The target is an RsaL-like HTH domain-containing protein from Betaproteobacteria.

Target sequence: MNKPKYFIESGEAAKLLRSKLGMNQADFWSRISVTQSGGSRYESGRNLPKPVRLLLHLAYAPEKQAMAMLKFLRQSESD

Starting binder sequence: PTIEEYEAMLASIWAQLLELLQPAIAHEDRIEELDQEEKANGGKATPAIKEERAENKKKIAEIFKPMIKLIRKMYDVLEGMEAEKKRQS

Computed backbone of the complex, before any changes:
Amino acid sequence: MNKPKYFIESGEAAKLLRSKLGMNQADFWSRISVTQSGGSRYESGRNLPKPVRLLLHLAYAPEKQAMAMLKFLRQSESD
Amino acid sequence: PTIEEYEAMLASIWAQLLELLQPAIAHEDRIEELDQEEKANGGKATPAIKEERAENKKKIAEIFKPMIKLIRKMYDVLEGMEAEKKRQS
Repeated sequence: MNKPKYFIESGEAAKLLRSKLGMNQADFWSRISVTQSGGSRYESGRNLPKPVRLLLHLAYAPEKQAMAMLKFLRQSESD
Repeated sequence: PTIEEYEAMLASIWAQLLELLQPAIAHEDRIEELDQEEKANGGKATPAIKEERAENKKKIAEIFKPMIKLIRKMYDVLEGMEAEKKRQS
């Protein structure tokens, strides 16, 4: 089973999505409880840690992509 | 469970995931500080830097484990909710 791609793999990609959605930094990042200043640092080039990328995926990816990630992670950790 | 009960379960799982994310971010912030200290030290990680970086990575991995368990639960709740919606239609 191939690993699904994260919907947002960088802060720059997050900035592009946020711009497309017409959201300010506070609104966009607060959905995953990241502060405006934290989000600004990510958008300026700070590395997105794996937990942040995961939650951004669950919060913003199209439903099919979100479910594919959940299914992959469930299979990877279940017996 | 009703659709409303499934939705409450999902909201609870999401809240728990958000609570776990905050300490994970804090540990990543510390790792970035250590990376800057290494850079300021001519790109050489002292033993203290190596040890603290490893400890923060360990803490993130410890946080990621319960996050994955919550995600497995979320998948099961979503499956249950979809089945219930089909019974109502």

All structures and binding effects here are computed predictions that only experiments could confirm.

## Trial 1: F64L

The F64L variant is predicted to bind more strongly than the starting design. On binder helix 2, F64 lies against the target's K50, P51 and L54. The smaller leucine only grazes K50 and P51, and binder I68 loses its contact with target L73, so the contacts do not explain the gain. F64L is carried forward, making this variant the incumbent.

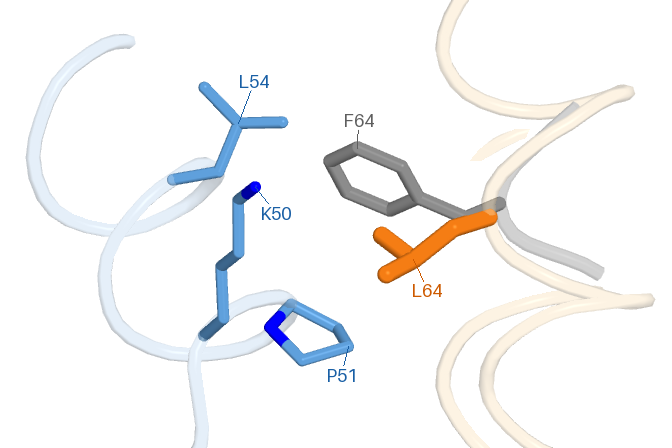
F64L beside target K50, P51 and L54, with the old side chain in gray, the new one in orange and the target's residues in blue. Each close-up shows one of several predicted models, with close polar atoms joined by dashes; some don't hold up in repeat predictions, and the text doesn't count them.

## Trial 2: E32R

With E32R, the prediction is that the design binds about as well as the incumbent. E32, on binder helix 1, rests against target R46. Arginine keeps that contact but brings like charges together, while binder R72 gains a salt bridge to target E77. These effects may offset each other, and the replacement is not kept.

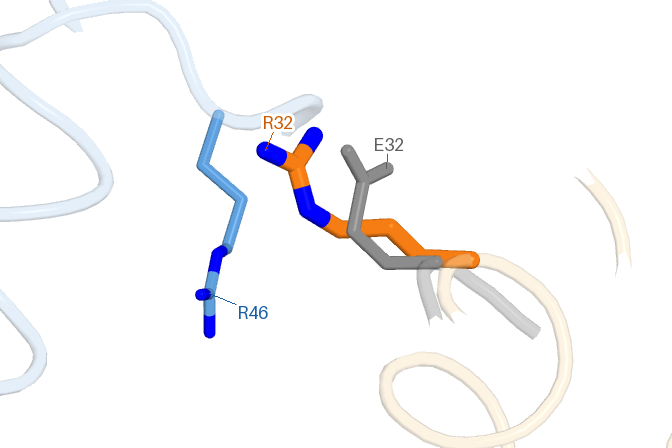
E32R next to target R46.

## Trial 3: W14Y

By the model's reckoning, W14Y is a far weaker binder than the incumbent. W14, on binder helix 1, covers a hydrophobic patch formed by target I32, L55, L58 and A59. The tyrosine variant cannot be placed reliably on the target, so its contacts are unknown. A smaller, more polar ring plausibly covers this patch less well.

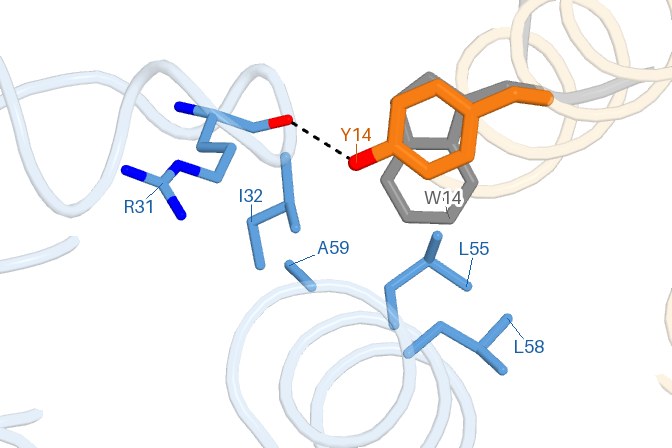
W14Y among target R31, I32, L55, L58 and A59.

## Trial 4: R72N

What R72N does to predicted binding is weaken it. In the incumbent, R72 on helix 2 hydrogen-bonds to the backbone of target L73 and leans on target R74. Asparagine still touches R74 and hydrogen-bonds to target E77, but the backbone bond is gone. The new bond seems a poor substitute for the one that arginine's long side chain reaches.

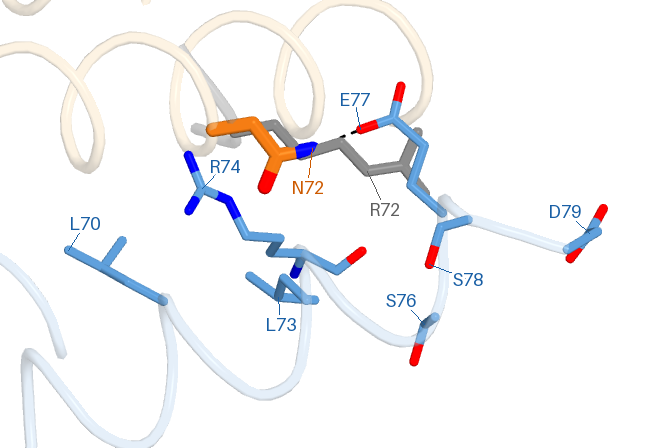
R72N with nearby target residues, including L73, R74 and E77.

## Trial 5: L18V

The L18V variant is expected to bind much less strongly than the incumbent. Leucine and valine at this helix 1 position both touch target I32 and S33, and the variant even adds a hydrogen bond from binder W14 to the backbone of target R31. The contacts leave the loss unexplained, though valine's shorter reach and lower helix propensity may contribute.

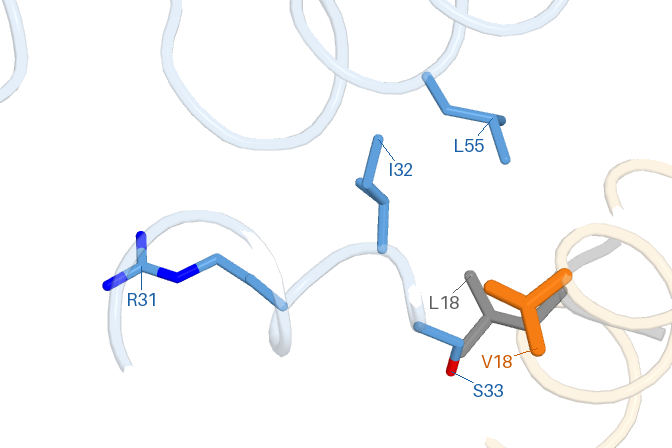
L18V near target R31, I32, S33 and L55.

## Trial 6: D76E

For D76E, the computed result is that it binds the target far worse. D76, on binder helix 2, lies against target R74 and forms a salt bridge with it. The glutamate variant yields no trustworthy bound structure. Since the charge is unchanged, the extra methylene group may be what this site cannot accommodate.

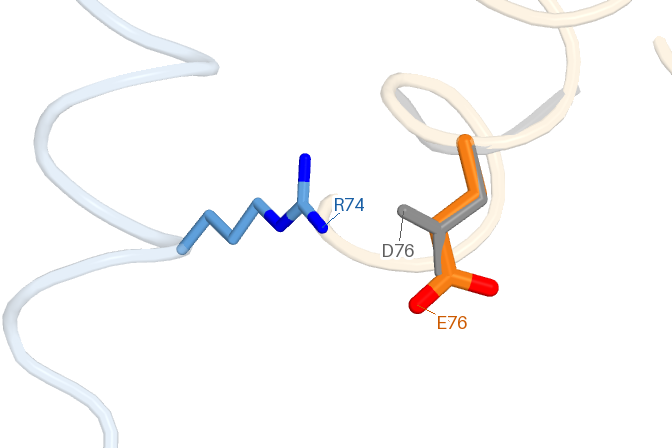
D76E beside target R74.

## Trial 7: W14I

The model rates W14I a much weaker binder than the incumbent. The replacement removes the broad ring that spans target I32, L55, L58 and A59, and where the isoleucine would sit is uncertain. Taken with W14Y, this suggests that neither an aromatic ring nor hydrophobicity is enough without tryptophan's size and shape.

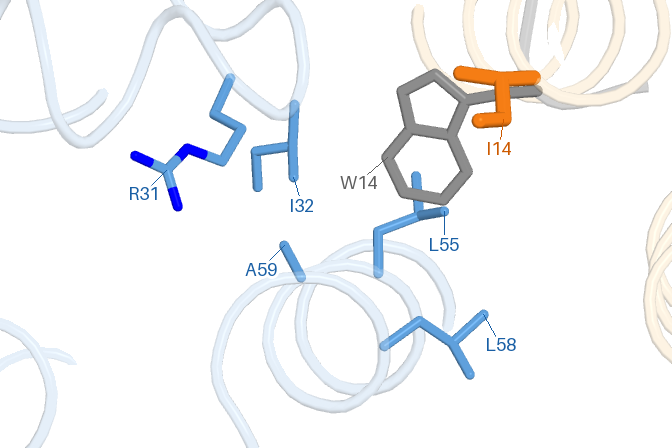
W14I with target R31, I32, L55, L58 and A59.

## Trial 8: L64Q

The expected effect of L64Q is to weaken binding. The incumbent's L64 only brushes target K50 and P51, and glutamine makes no lasting contact at all. Further along helix 2, binder M67 loses touch with target L55, and binder I71 with target L58. A nonpolar residue at position 64 may therefore help to seat its neighbours, even when it contributes little directly.

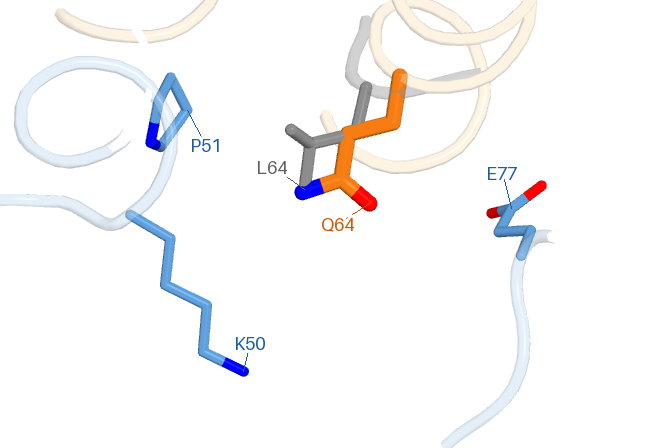
L64Q with target K50, P51 and E77.

## Trial 9: R72E

The R72E variant is predicted to bind less strongly than the incumbent. Glutamate stays against target R74, but gives up the hydrogen bond to the backbone of target L73 and puts a negative charge near target D79. Repulsion may play a part, although the lost backbone bond, shared with R72N, is the simpler explanation for both results.

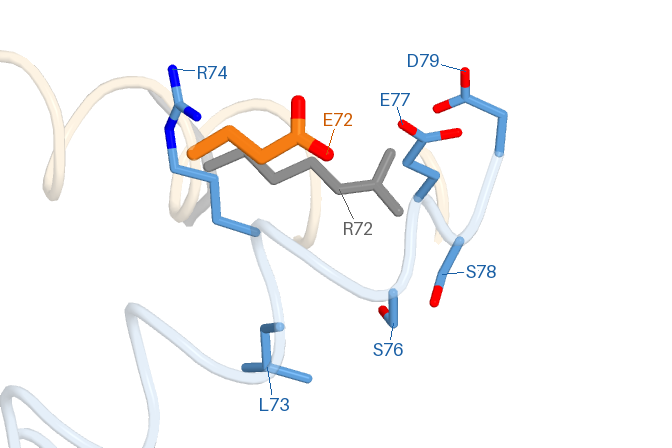
R72E with surrounding target residues, including L73, R74 and D79.

## Trial 10: D29T

With D29T, the design is predicted to bind about the same. On binder helix 1, the salt bridge from D29 to target R46 becomes a hydrogen bond from threonine, and binder I60 gains a contact with target P51. A neutral polar partner for R46 appears adequate here, unless the added contact masks a loss. The incumbent keeps D29.

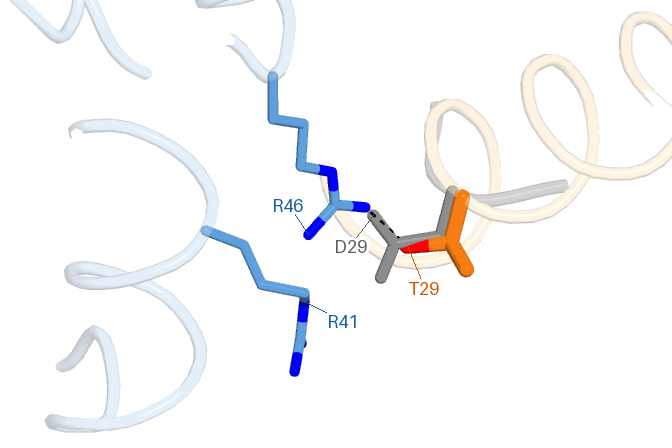
D29T near target R41 and R46.

## Trial 11: D76Q

By the model's estimate, D76Q is a far weaker binder than the incumbent. Glutamine lacks the charge behind aspartate's salt bridge to target R74, and the variant has no dependable modelled arrangement. Both longer side chains tried here fare badly, charged or not, which points to a need for aspartate's short geometry.

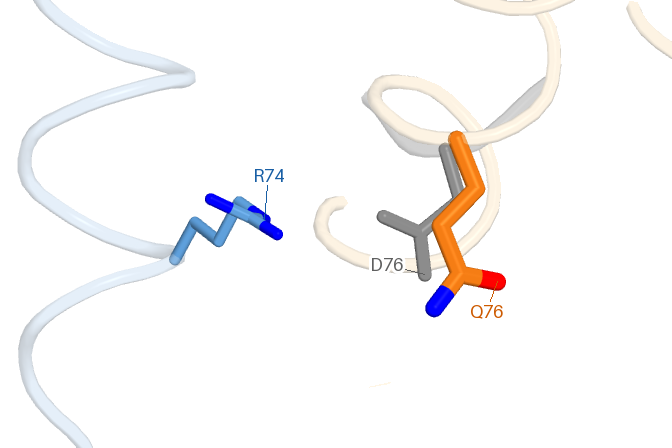
D76Q next to target R74.

## Trial 12: Y75W

What Y75W does to modelled binding is weaken it. Y75, on binder helix 2, nestles among target M67, L70, K71 and R74. Tryptophan meets the same residues, and binder I60 gains a contact with target P51, so no lost contact accounts for the decline. The bulkier ring may simply fit less comfortably.

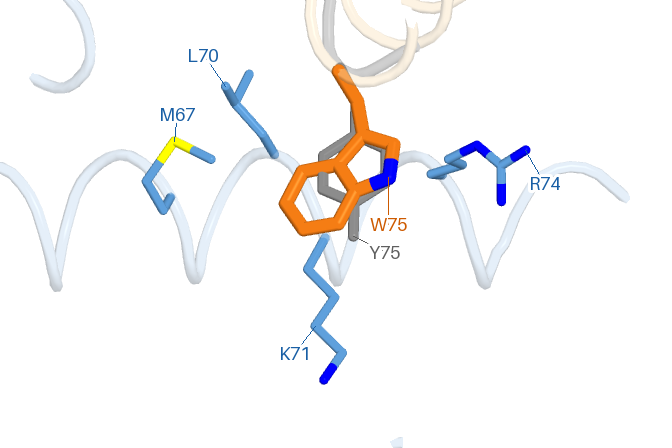
Y75W among target M67, L70, K71 and R74.

## Trial 13: E28W

The E28W variant is expected to bind far less strongly than the incumbent. E28, on binder helix 1, meets a target loop, hydrogen-bonding to N47 and resting on P49. The predicted complex with tryptophan is too uncertain to interpret. A large, uncharged ring may be a poor match for this partly polar loop.

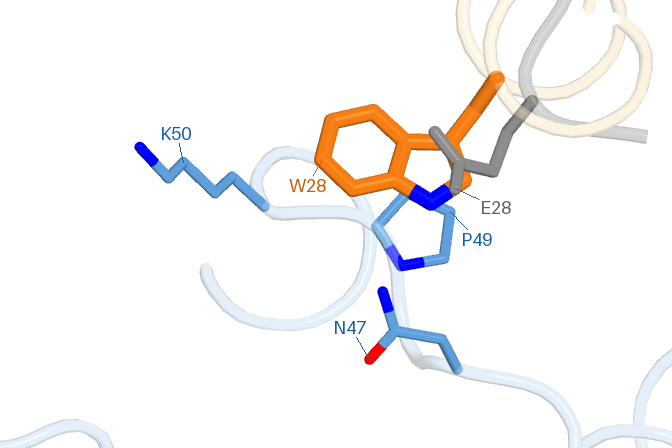
E28W beside target N47, P49 and K50.

## Trial 14: L17V

For L17V, the prediction is much worse binding. L17, on binder helix 1, touches target L55, a residue also contacted by binder W14 and L21. No reliable placement emerges for the valine variant. Its shorter, β-branched side chain could leave a gap in this hydrophobic cluster or unsettle the helix, as may also happen with L18V.

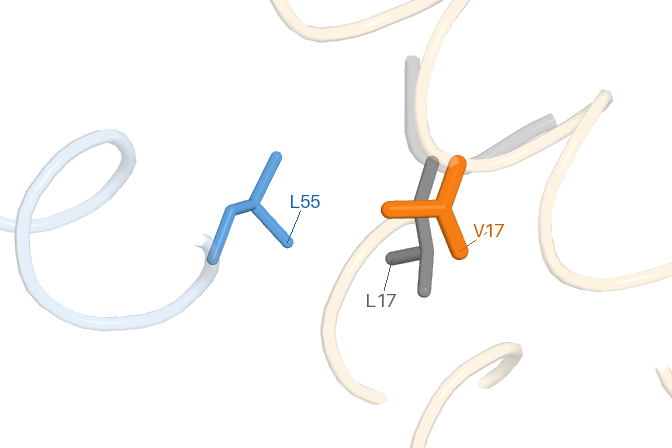
L17V next to target L55.

## Trial 15: Q22L

The model judges Q22L a far weaker binder than the incumbent. Q22, on binder helix 1, hydrogen-bonds to the backbone of S33 in a target loop. A leucine side chain cannot make that bond, and the variant's position on the target is unresolved. The bond may help align the neighbouring hydrophobic residues with the target.

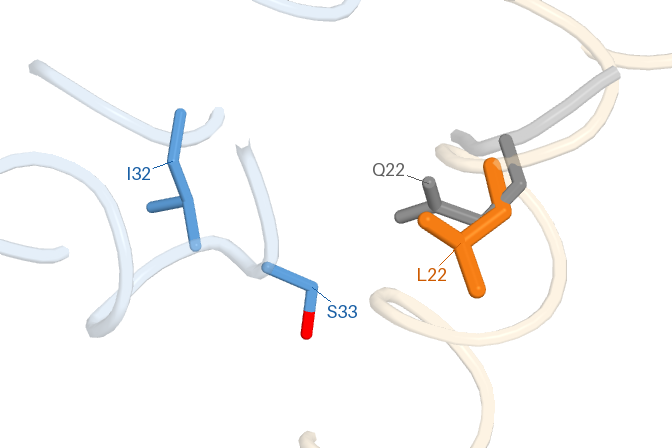
Q22L near target I32 and S33.

## Trial 16: E32H

The computed effect of E32H is to strengthen binding greatly. Where binder E32 only rests against target R46, histidine both touches it and hydrogen-bonds to it. Binder I60 also gains a contact with target P51, but that appears with D29T and Y75W too, without a net benefit. Since glutamate and arginine perform alike here, histidine's shape and hydrogen bond are likelier causes than charge. E32H joins F64L in the new incumbent.

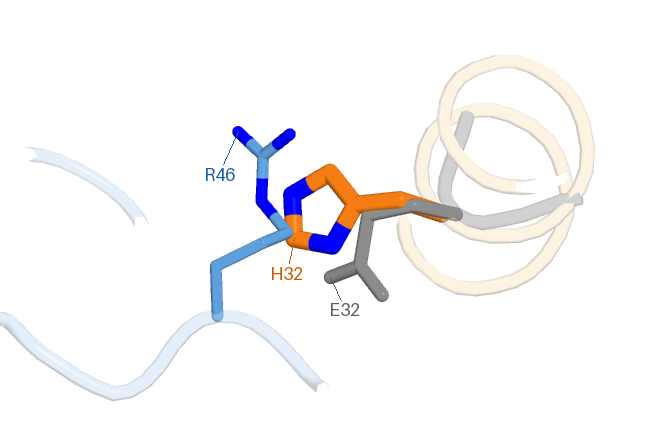
E32H beside target R46.

## Trial 17: E28D

The E28D variant is predicted to bind more strongly than the incumbent. Aspartate keeps the negative charge and the contact with target P49 but loses the hydrogen bond to target N47, so the contacts offer no clear reason for the gain. Alongside E28W, the result suggests that a compact side chain suits this loop. E28D is carried forward.

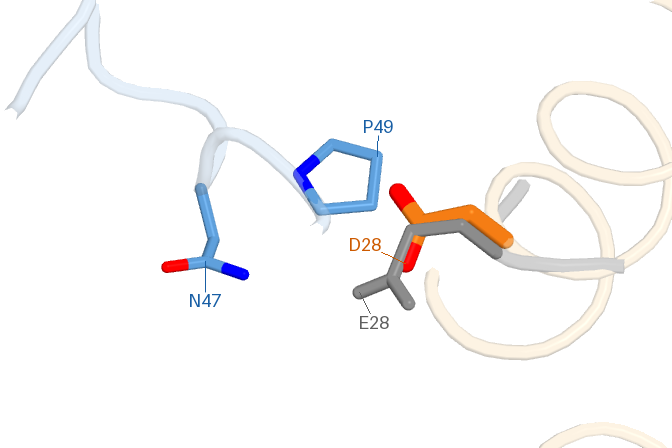
E28D with target N47 and P49.

## The best design

The best design of the series combines F64L, E32H and E28D. It is predicted to bind far better than the start, and its interface is modelled with confidence.

Final binder sequence: PTIEEYEAMLASIWAQLLELLQPAIAHDDRIHELDQEEKANGGKATPAIKEERAENKKKIAEILKPMIKLIRKMYDVLEGMEAEKKRQS

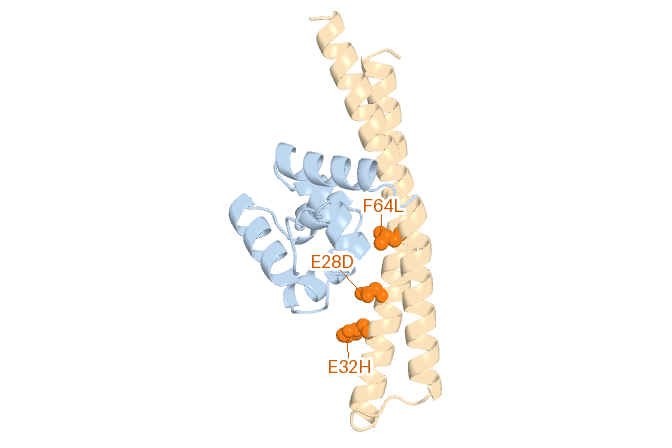
The whole final complex, with the target in pale blue, the binder in pale orange and the changed binder side chains D28, H32 and L64 as orange spheres.

## What this target wants from a binder

The predictions favor a hydrophobic face built from both binder helices. On helix 1, W14, L17, L18 and L21 cover the surface around target I32 and L55, with tryptophan preferred at 14 and leucine at 17 and 18. On helix 2, M67, I71, M74 and Y75 extend that face from target P51 and L55 to L70 and L73. Tyrosine is preferred to tryptophan at binder position 75, and a medium-sized nonpolar leucine to phenylalanine or glutamine at 64. The roles of binder L21, M67, I71 and M74 rest on modelled contacts alone.

Around this face, the predictions favor polar groups of particular lengths. Binder Q22 and R72 reach the target backbone at S33 and L73, and binder D76 pairs with target R74. Histidine at binder position 32 suits target R46, and a short aspartate at 28 suits the loop at target P49. Binder position 29 accepts either aspartate or threonine.

The replacements to avoid most, given their large predicted losses, are smaller residues at binder position 14, valine at 17 or 18, leucine at 22, a bulky ring at 28 and longer side chains at 76. Even a conservative replacement can be costly at these sites.